Biochemist: The target is the CRM domain-containing protein from Fervidicoccus fontis: MNKRKKYVRLAYNEMERVFYKATFLFFEYRSVDFLRYGGRYIKSIAQKTNLPVRDDLKHFICKRCGAILIPGVNSSYRIHSKSGNSYLKVKCLNCGYSKKIIFKPRDVVKSKMVRADINIGKNGINERIIKEIDTRLKVKKVVKIRINKNFIESSGEEREEIAKKVSSLLNAELVEIRGNTFILKRNL

The starting minibinder is: EEYKEYSFEELKELLKEMKEEVKKGNKMATILYLMKIIQAAYKQPEYYKDIAKELKEILRELQ

Predicted starting complex, target first:
Amino acid sequence: MNKRKKYVRLAYNEMERVFYKATFLFFEYRSVDFLRYGGRYIKSIAQKTNLPVRDDLKHFICKRCGAILIPGVNSSYRIHSKSGNSYLKVKCLNCGYSKKIIFKPRDVVKSKMVRADINIGKNGINERIIKEIDTRLKVKKVVKIRINKNFIESSGEEREEIAKKVSSLLNAELVEIRGNTFILKRNL
Amino acid sequence: EEYKEYSFEELKELLKEMKEEVKKGNKMATILYLMKIIQAAYKQPEYYKDIAKELKEILRELQ
């Protein structure tokens, strides 16, 4: 076994352990001190081992003040698209430092996972999509559906009309409409 | 920040998906799910204890 590989692996594992533990302790006890202490400890590990902070972790640690950054809690974020490039601008609300995170090909898969459960695409409301939504409702009880913007524009139907139609077809409760997204809840 | 209400069932589904990413070893996806879950649950105290219990179990697998 390569001594250097083992040393690097152990250091990165410790950085990861501290990151998750500090973030969980912050959540459990509602104390931002855990985020600051955890982030500074991770940077200390990096300094002592002469290693960078691991790439996936460093995106969520403020370069200036060292705090672990939780979007919507102690940091803000905004998605920007320019000339075919997408990035996430992250701002630390504690000290004002900001940075850009450029989406890589494999990160694109991750961003899709924070999206709707089901997309009504260019083919609109059809038997296939209705069956897919119904199946998902039986498993999850609550389903978030996104309507393709181009379909809304080309169909001539309003998003509320589309949502009500799907709700009626599935005999499901229409809980919310927001933008081009709506939520259905399974009736018993 | 702009409020988004998540149902308890939606939060549990996010936890299930995070657990799957942990099993796959997908480091970045795991962090993104964690951040999403905390952001969603932090402003909804009625689910807080249940979410904390589930997160504790998922994080145990990371050790």

Structural biologist: Every structure and binding outcome here is a computed prediction, not a measurement.

Biochemist: Round one makes E21D and L59P in the binder. E21 grazes target K110, and L59 packs against target Y20 and F24. Which binds more strongly, variant or starting design?

Structural biologist: The starting design, by a wide predicted margin. The variant has no reliable pose. Proline probably disrupts the binder's third helix and removes a hydrophobic contact.

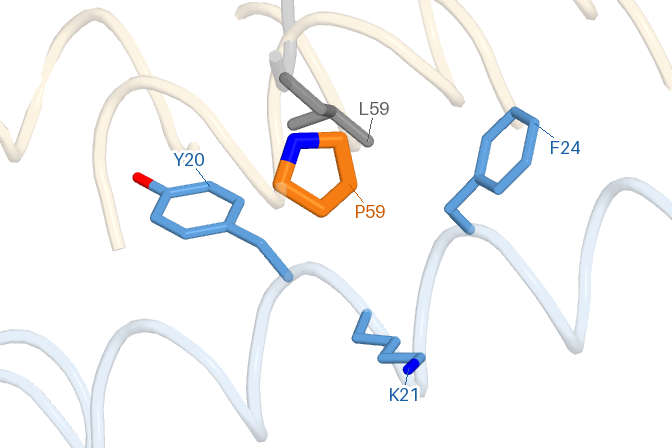
L59P near target Y20, K21 and F24, with the old side chain gray, the new one orange and target residues blue. Throughout, dashed lines are the polar contacts of just the one model drawn; some don't hold up in repeat predictions, and the text doesn't count them.

Biochemist: Next, E21D comes with N26F, in a binder loop. Both original residues brush target K110. Is the complex more or less stable?

Structural biologist: Far less stable, the prediction says, with no dependable pose. Such faint contacts don't explain that, and either replacement could be responsible.

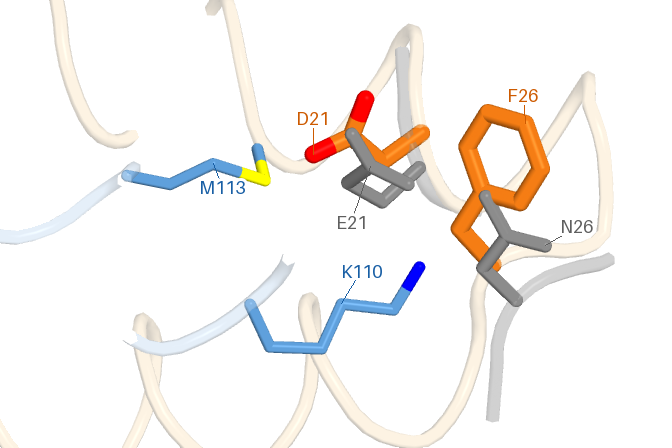
E21D and N26F near target K110 and M113.

Biochemist: Do I38E and L59P help or hurt? I38, in the binder's second helix, rests on target F27, and L59 on target Y20 and F24.

Structural biologist: They hurt predicted binding badly, leaving no clear pose. A charge against an aromatic patch is probably costly, but the proline could suffice.

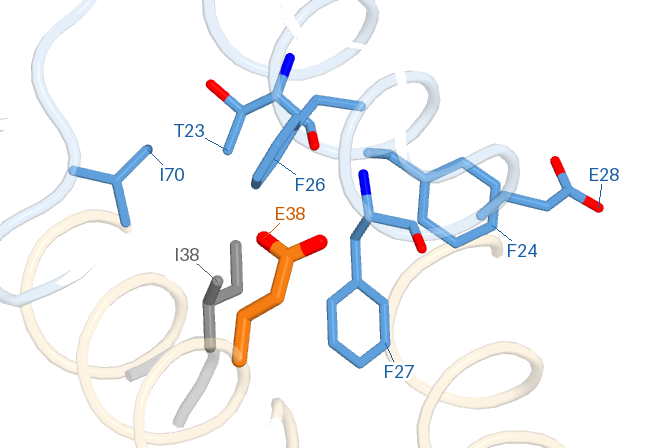
I38E among target T23, F24, F26, F27, E28 and I70.

Biochemist: Now L34F and I38V, where L34 meets target Y20 and T23, and I38 meets target F27. True or false: binding changes very little.

Structural biologist: False; predicted binding improves, and both are kept. The pose shifts. F34 retains the leucine's partners and V38 reaches target T23, F26 and F27, though binder T30 and I31 leave target Y20. A larger ring beside a smaller branched residue may fit this surface better.

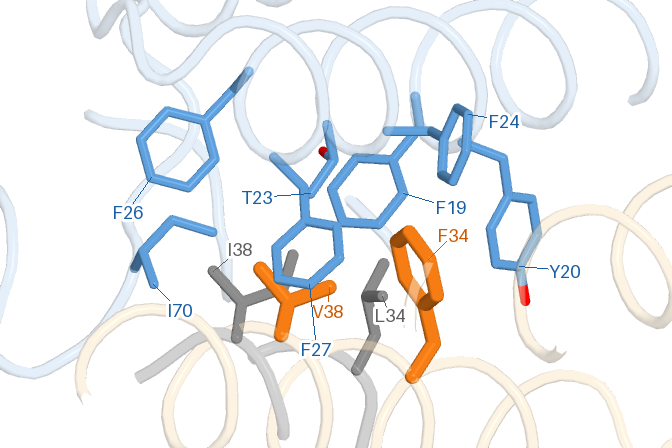
L34F and I38V with target F19, Y20, T23, F24, F26, F27 and I70.

Biochemist: Are L32M and L55V likely to be harmful? L32 lies against target F60, and L55, in the binder's third helix, against target F24 and F27.

Structural biologist: No, they are predicted to be beneficial, and both carry forward. M32 only skims target F60, while V55 keeps both rings. In a shifted pose, binder Q39 hydrogen-bonds to the backbone of target P71 and binder K27 packs on target R54, though binder Y48 and A52 lose contacts. The gain may come from that repositioning.

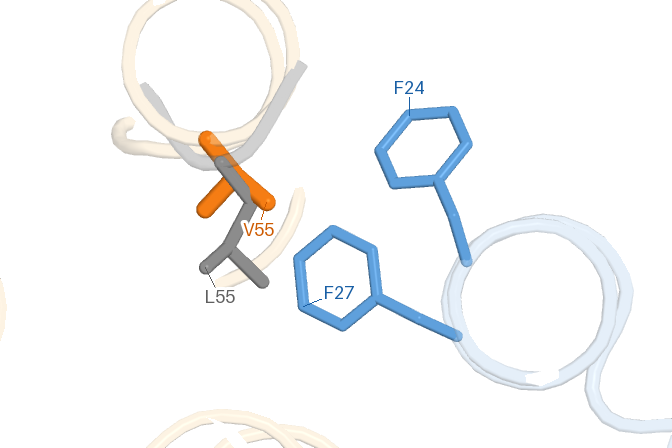
L55V beside target F24 and F27.

Biochemist: Rank S7K with K27W against the best design so far. S7, in a binder loop, grazes target E176. K27 forms a salt bridge with target E16 and lies against the like-charged target R54.

Structural biologist: The best design so far is predicted to bind much more strongly; the variant finds no convincing pose. Tryptophan cannot supply the salt bridge, a plausible cause.

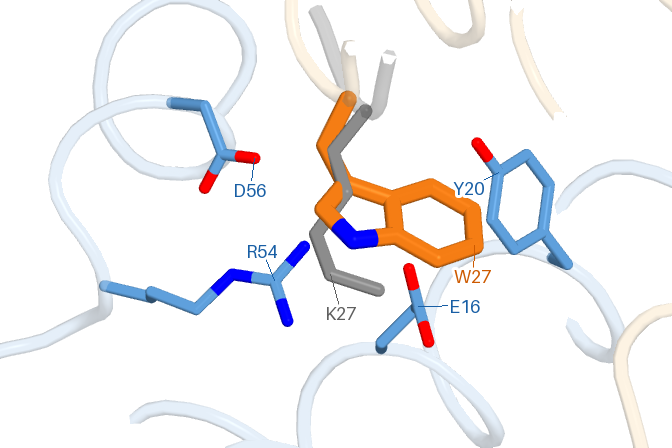
K27W near target E16, Y20, R54 and D56.

Biochemist: What happens to stability with I31P and M32L? I31 sits against target F19, D56 and F60, and M32 skims target F60.

Structural biologist: The modelled complex is far less stable, with no trustworthy pose. Earlier designs accommodate leucine at 32, so I suspect the proline, which lacks the backbone NH that the second helix needs.

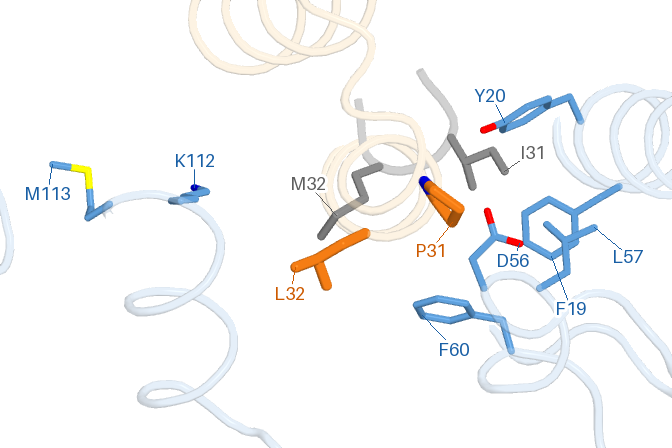
I31P and M32L with target F19, Y20, D56, L57, F60, K112 and M113.

Biochemist: Do F34Y and Y42E help? F34 contacts target Y20 and T23. Y42 packs against target F26, R30 and V73, and its backbone hydrogen-bonds to that arginine.

Structural biologist: They hurt greatly in the prediction, and the pose is uncertain. Losing the ring at 42 could cost packing, or the hydroxyl at 34 could be awkward to bury.

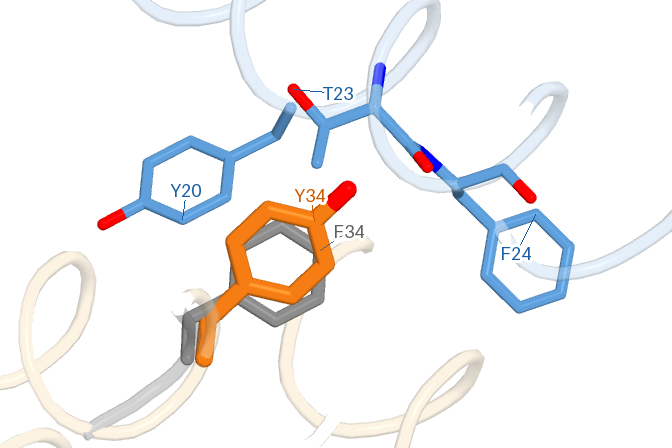
F34Y beside target Y20, T23 and F24.

Biochemist: E2Q and Y3S alter the binder's N-terminal loop, where neither residue has a steady target contact. True or false: little changes.

Structural biologist: True, as predicted, and they aren't kept. Q2 stays free, S3 brushes target G72, and binder M35 picks up target T23. This loop seems to contribute little here.

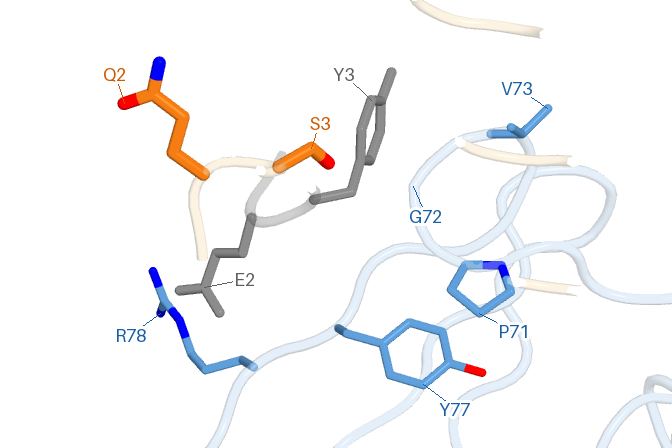
E2Q and Y3S near target P71, G72, V73, Y77 and R78.

Biochemist: Is K4L with L59P likely to be harmful? K4 has no lasting target contact, while L59 lies on target Y20 and F24.

Structural biologist: Yes, severely so in the prediction, with no reliable pose. L59P has now fared this way with different partners, which points toward the proline.

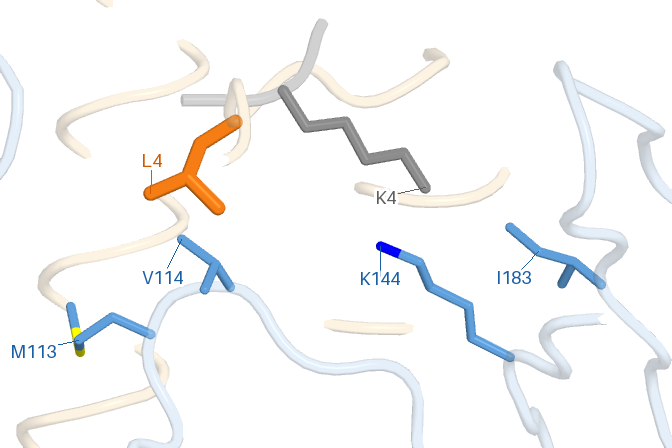
K4L near target M113, V114, K144 and I183.

Biochemist: How do E5W and A52F rank? E5 grazes target R178, and A52, in the binder's third helix, lightly touches target F24 and F27.

Structural biologist: The best design so far has much stronger predicted binding. W5 still grazes target R178. F52 packs on both rings and binder F34 gains target F24, but binder V38 loses target F26 and F27, and binder Y48 loses target E28. The added bulk may wedge its neighbors away.

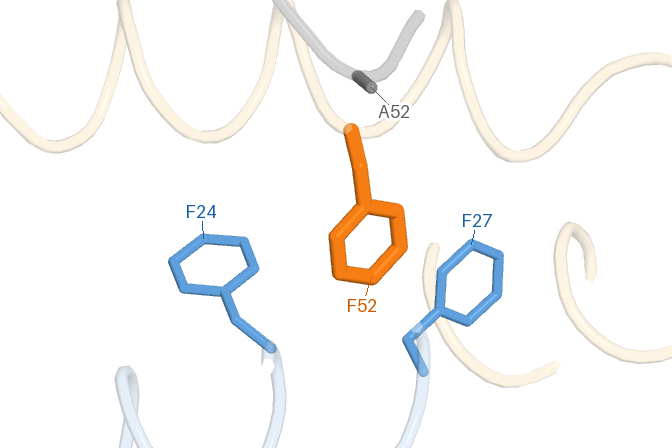
A52F against target F24 and F27.

Biochemist: Would E2W and K4Q make the complex more stable? Neither original residue holds a steady target contact.

Structural biologist: It is predicted to be about equally stable, so neither is kept. W2 packs against target P71, Y77 and M113, Q4 hydrogen-bonds to the backbone of target R115, and binder E5 pairs with target R178. Binder Q39 loses its hydrogen bond. Extra contacts evidently need not add up to a gain.

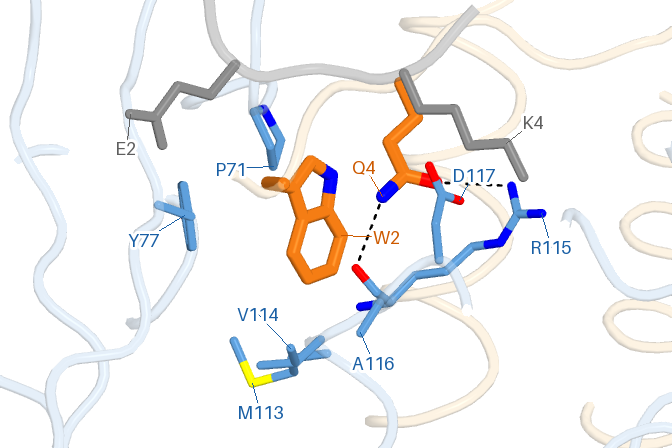
E2W and K4Q near target P71, Y77, M113, V114, R115, A116 and D117.

Biochemist: Do K27L and Q39N help or hurt? K27 has its salt bridge to target E16, and Q39 its hydrogen bond to the backbone of target P71.

Structural biologist: They hurt predicted binding sharply, and no clear pose emerges. Leucine has no charge, and the shorter asparagine may not reach, so either loss could matter.

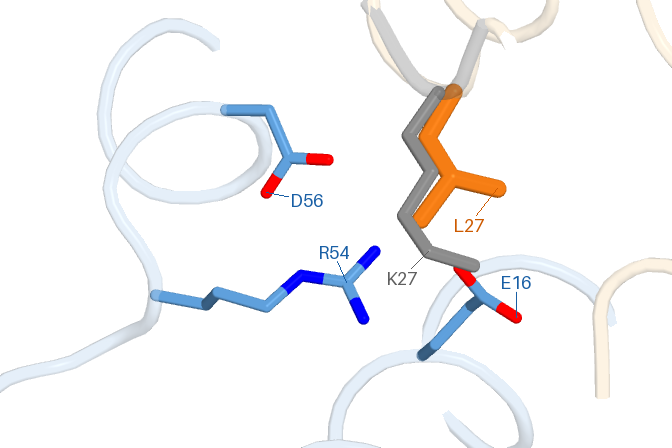
K27L near target E16, R54 and D56.

Biochemist: True or false: K4I with E13L changes little. K4 has no steady partner, and E13, in the binder's first helix, rests on target V142.

Structural biologist: False; predicted binding deteriorates. The pose shifts, and neither new residue holds a target contact. The pair may just add exposed hydrophobic surface while giving up target V142.

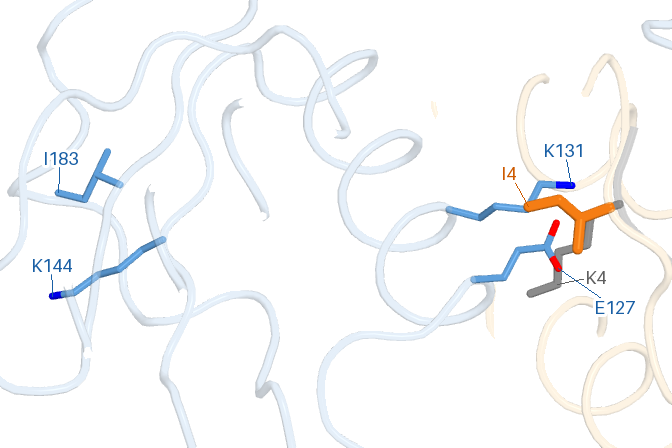
K4I with target E127, K131, K144 and I183.

Biochemist: Are K36I and A41V, both in the binder's second helix, likely to be harmful? K36 has no steady target contact, and A41 touches target F27.

Structural biologist: No, the prediction is beneficial, and both stay. I36 packs against target K112 and M113, and V41 keeps target F27. As the pose shifts, binder E2 and Y3 hydrogen-bond to the backbones of target A116 and Y77, while binder Q39 loses its bond and binder V38 some packing. Isoleucine plausibly suits a methionine and a lysine's hydrocarbon stem, though valine may share the credit.

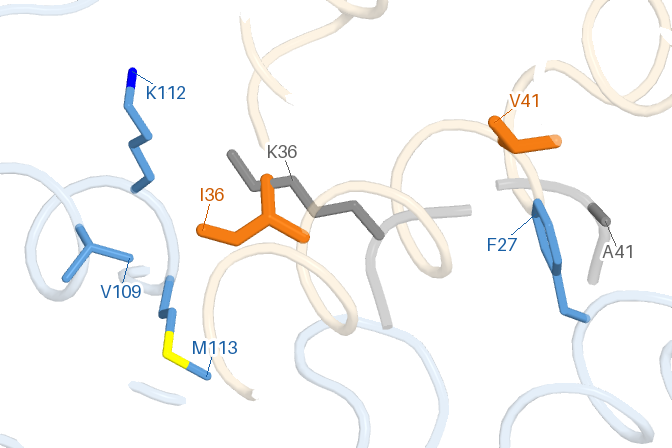
K36I and A41V with target F27, V109, K112 and M113.

Biochemist: Rank E2K with L14A against the best design so far. E2 has that backbone bond to target A116, and L14 lies on target K112.

Structural biologist: They look equivalent in the prediction, so the design stands. K2 only brushes target R115 and A14 loses contact, while binder I31, M35 and V38 gain packing, perhaps compensating.

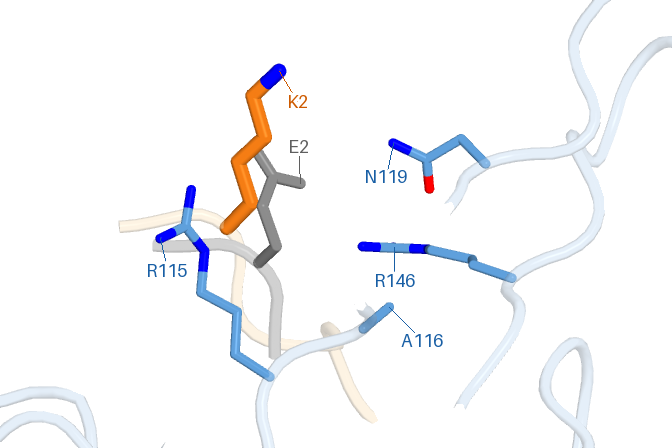
E2K near target R115, A116, N119 and R146.

Biochemist: More or less stable with K27F and Q39Y? K27 still pairs with target E16, and Q39 now grazes target I70 and P71.

Structural biologist: Far less stable, as modelled, with no dependable pose. Every replacement of binder K27 has fared this way, suggesting its charge matters, although none comes alone.

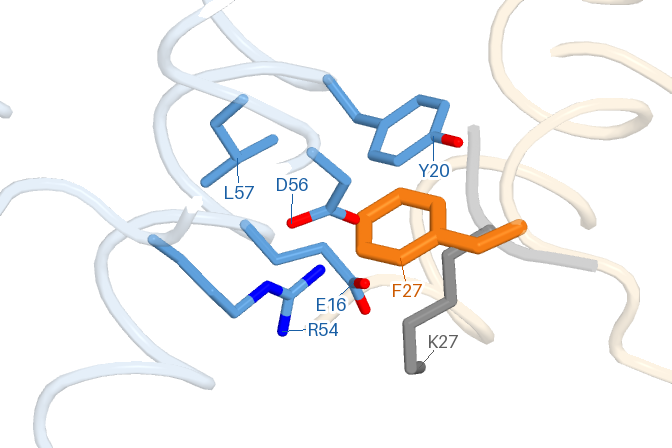
K27F near target E16, Y20, R54, D56 and L57.

Biochemist: Do E17D and I51V help or hurt? E17 lightly touches target K112, and I51 target F27.

Structural biologist: Neither, by the prediction, and they aren't kept. D17 loses contact and V51 packs on target F27. Both positions seem to tolerate modest shortening.

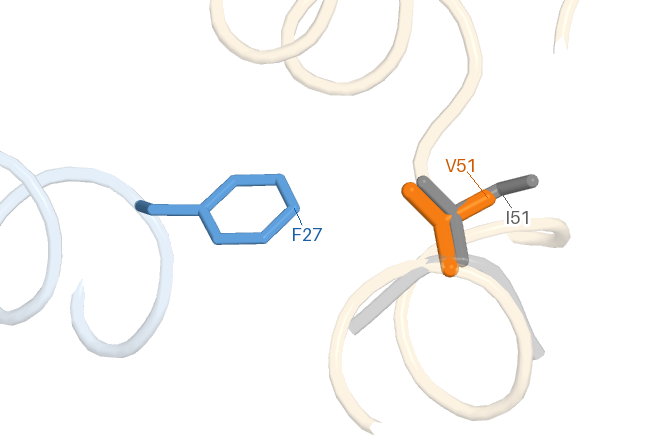
I51V beside target F27.

Biochemist: Which design is best overall?

Structural biologist: The one with L32M, L34F, K36I, I38V, A41V and L55V, predicted with a confident interface to bind far better than the start: EEYKEYSFEELKELLKEMKEEVKKGNKMATIMYFMIIVQAVYKQPEYYKDIAKEVKEILRELQ

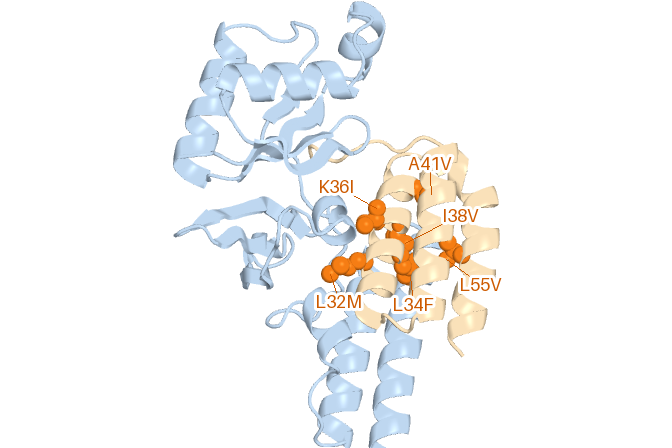
The final complex, with the target pale blue, the binder pale orange and side chains that differ from the start as orange spheres.

Biochemist: So what does this target want from a binder?

Structural biologist: The predictions favor hydrophobic side chains on two intact helices, covering the target's aromatic stretch of F19, Y20, F24, F26 and F27. That means phenylalanine at binder position 34, compact valines at 38, 41 and 55, and the original Y42, Y48 and L59. Binder I31, M32 and M35 cover target F60, I36 meets target K112 and M113, and binder K27 supplies a positive charge for target E16.

Since replacements come in pairs, individual effects are inferred. The predictions argue against proline in these helices, hydrophobic residues at binder position 27, glutamate at 38 or 42, and a bulky ring at 52. Extra contacts from the binder's N-terminal loop bring no clear predicted gain by themselves.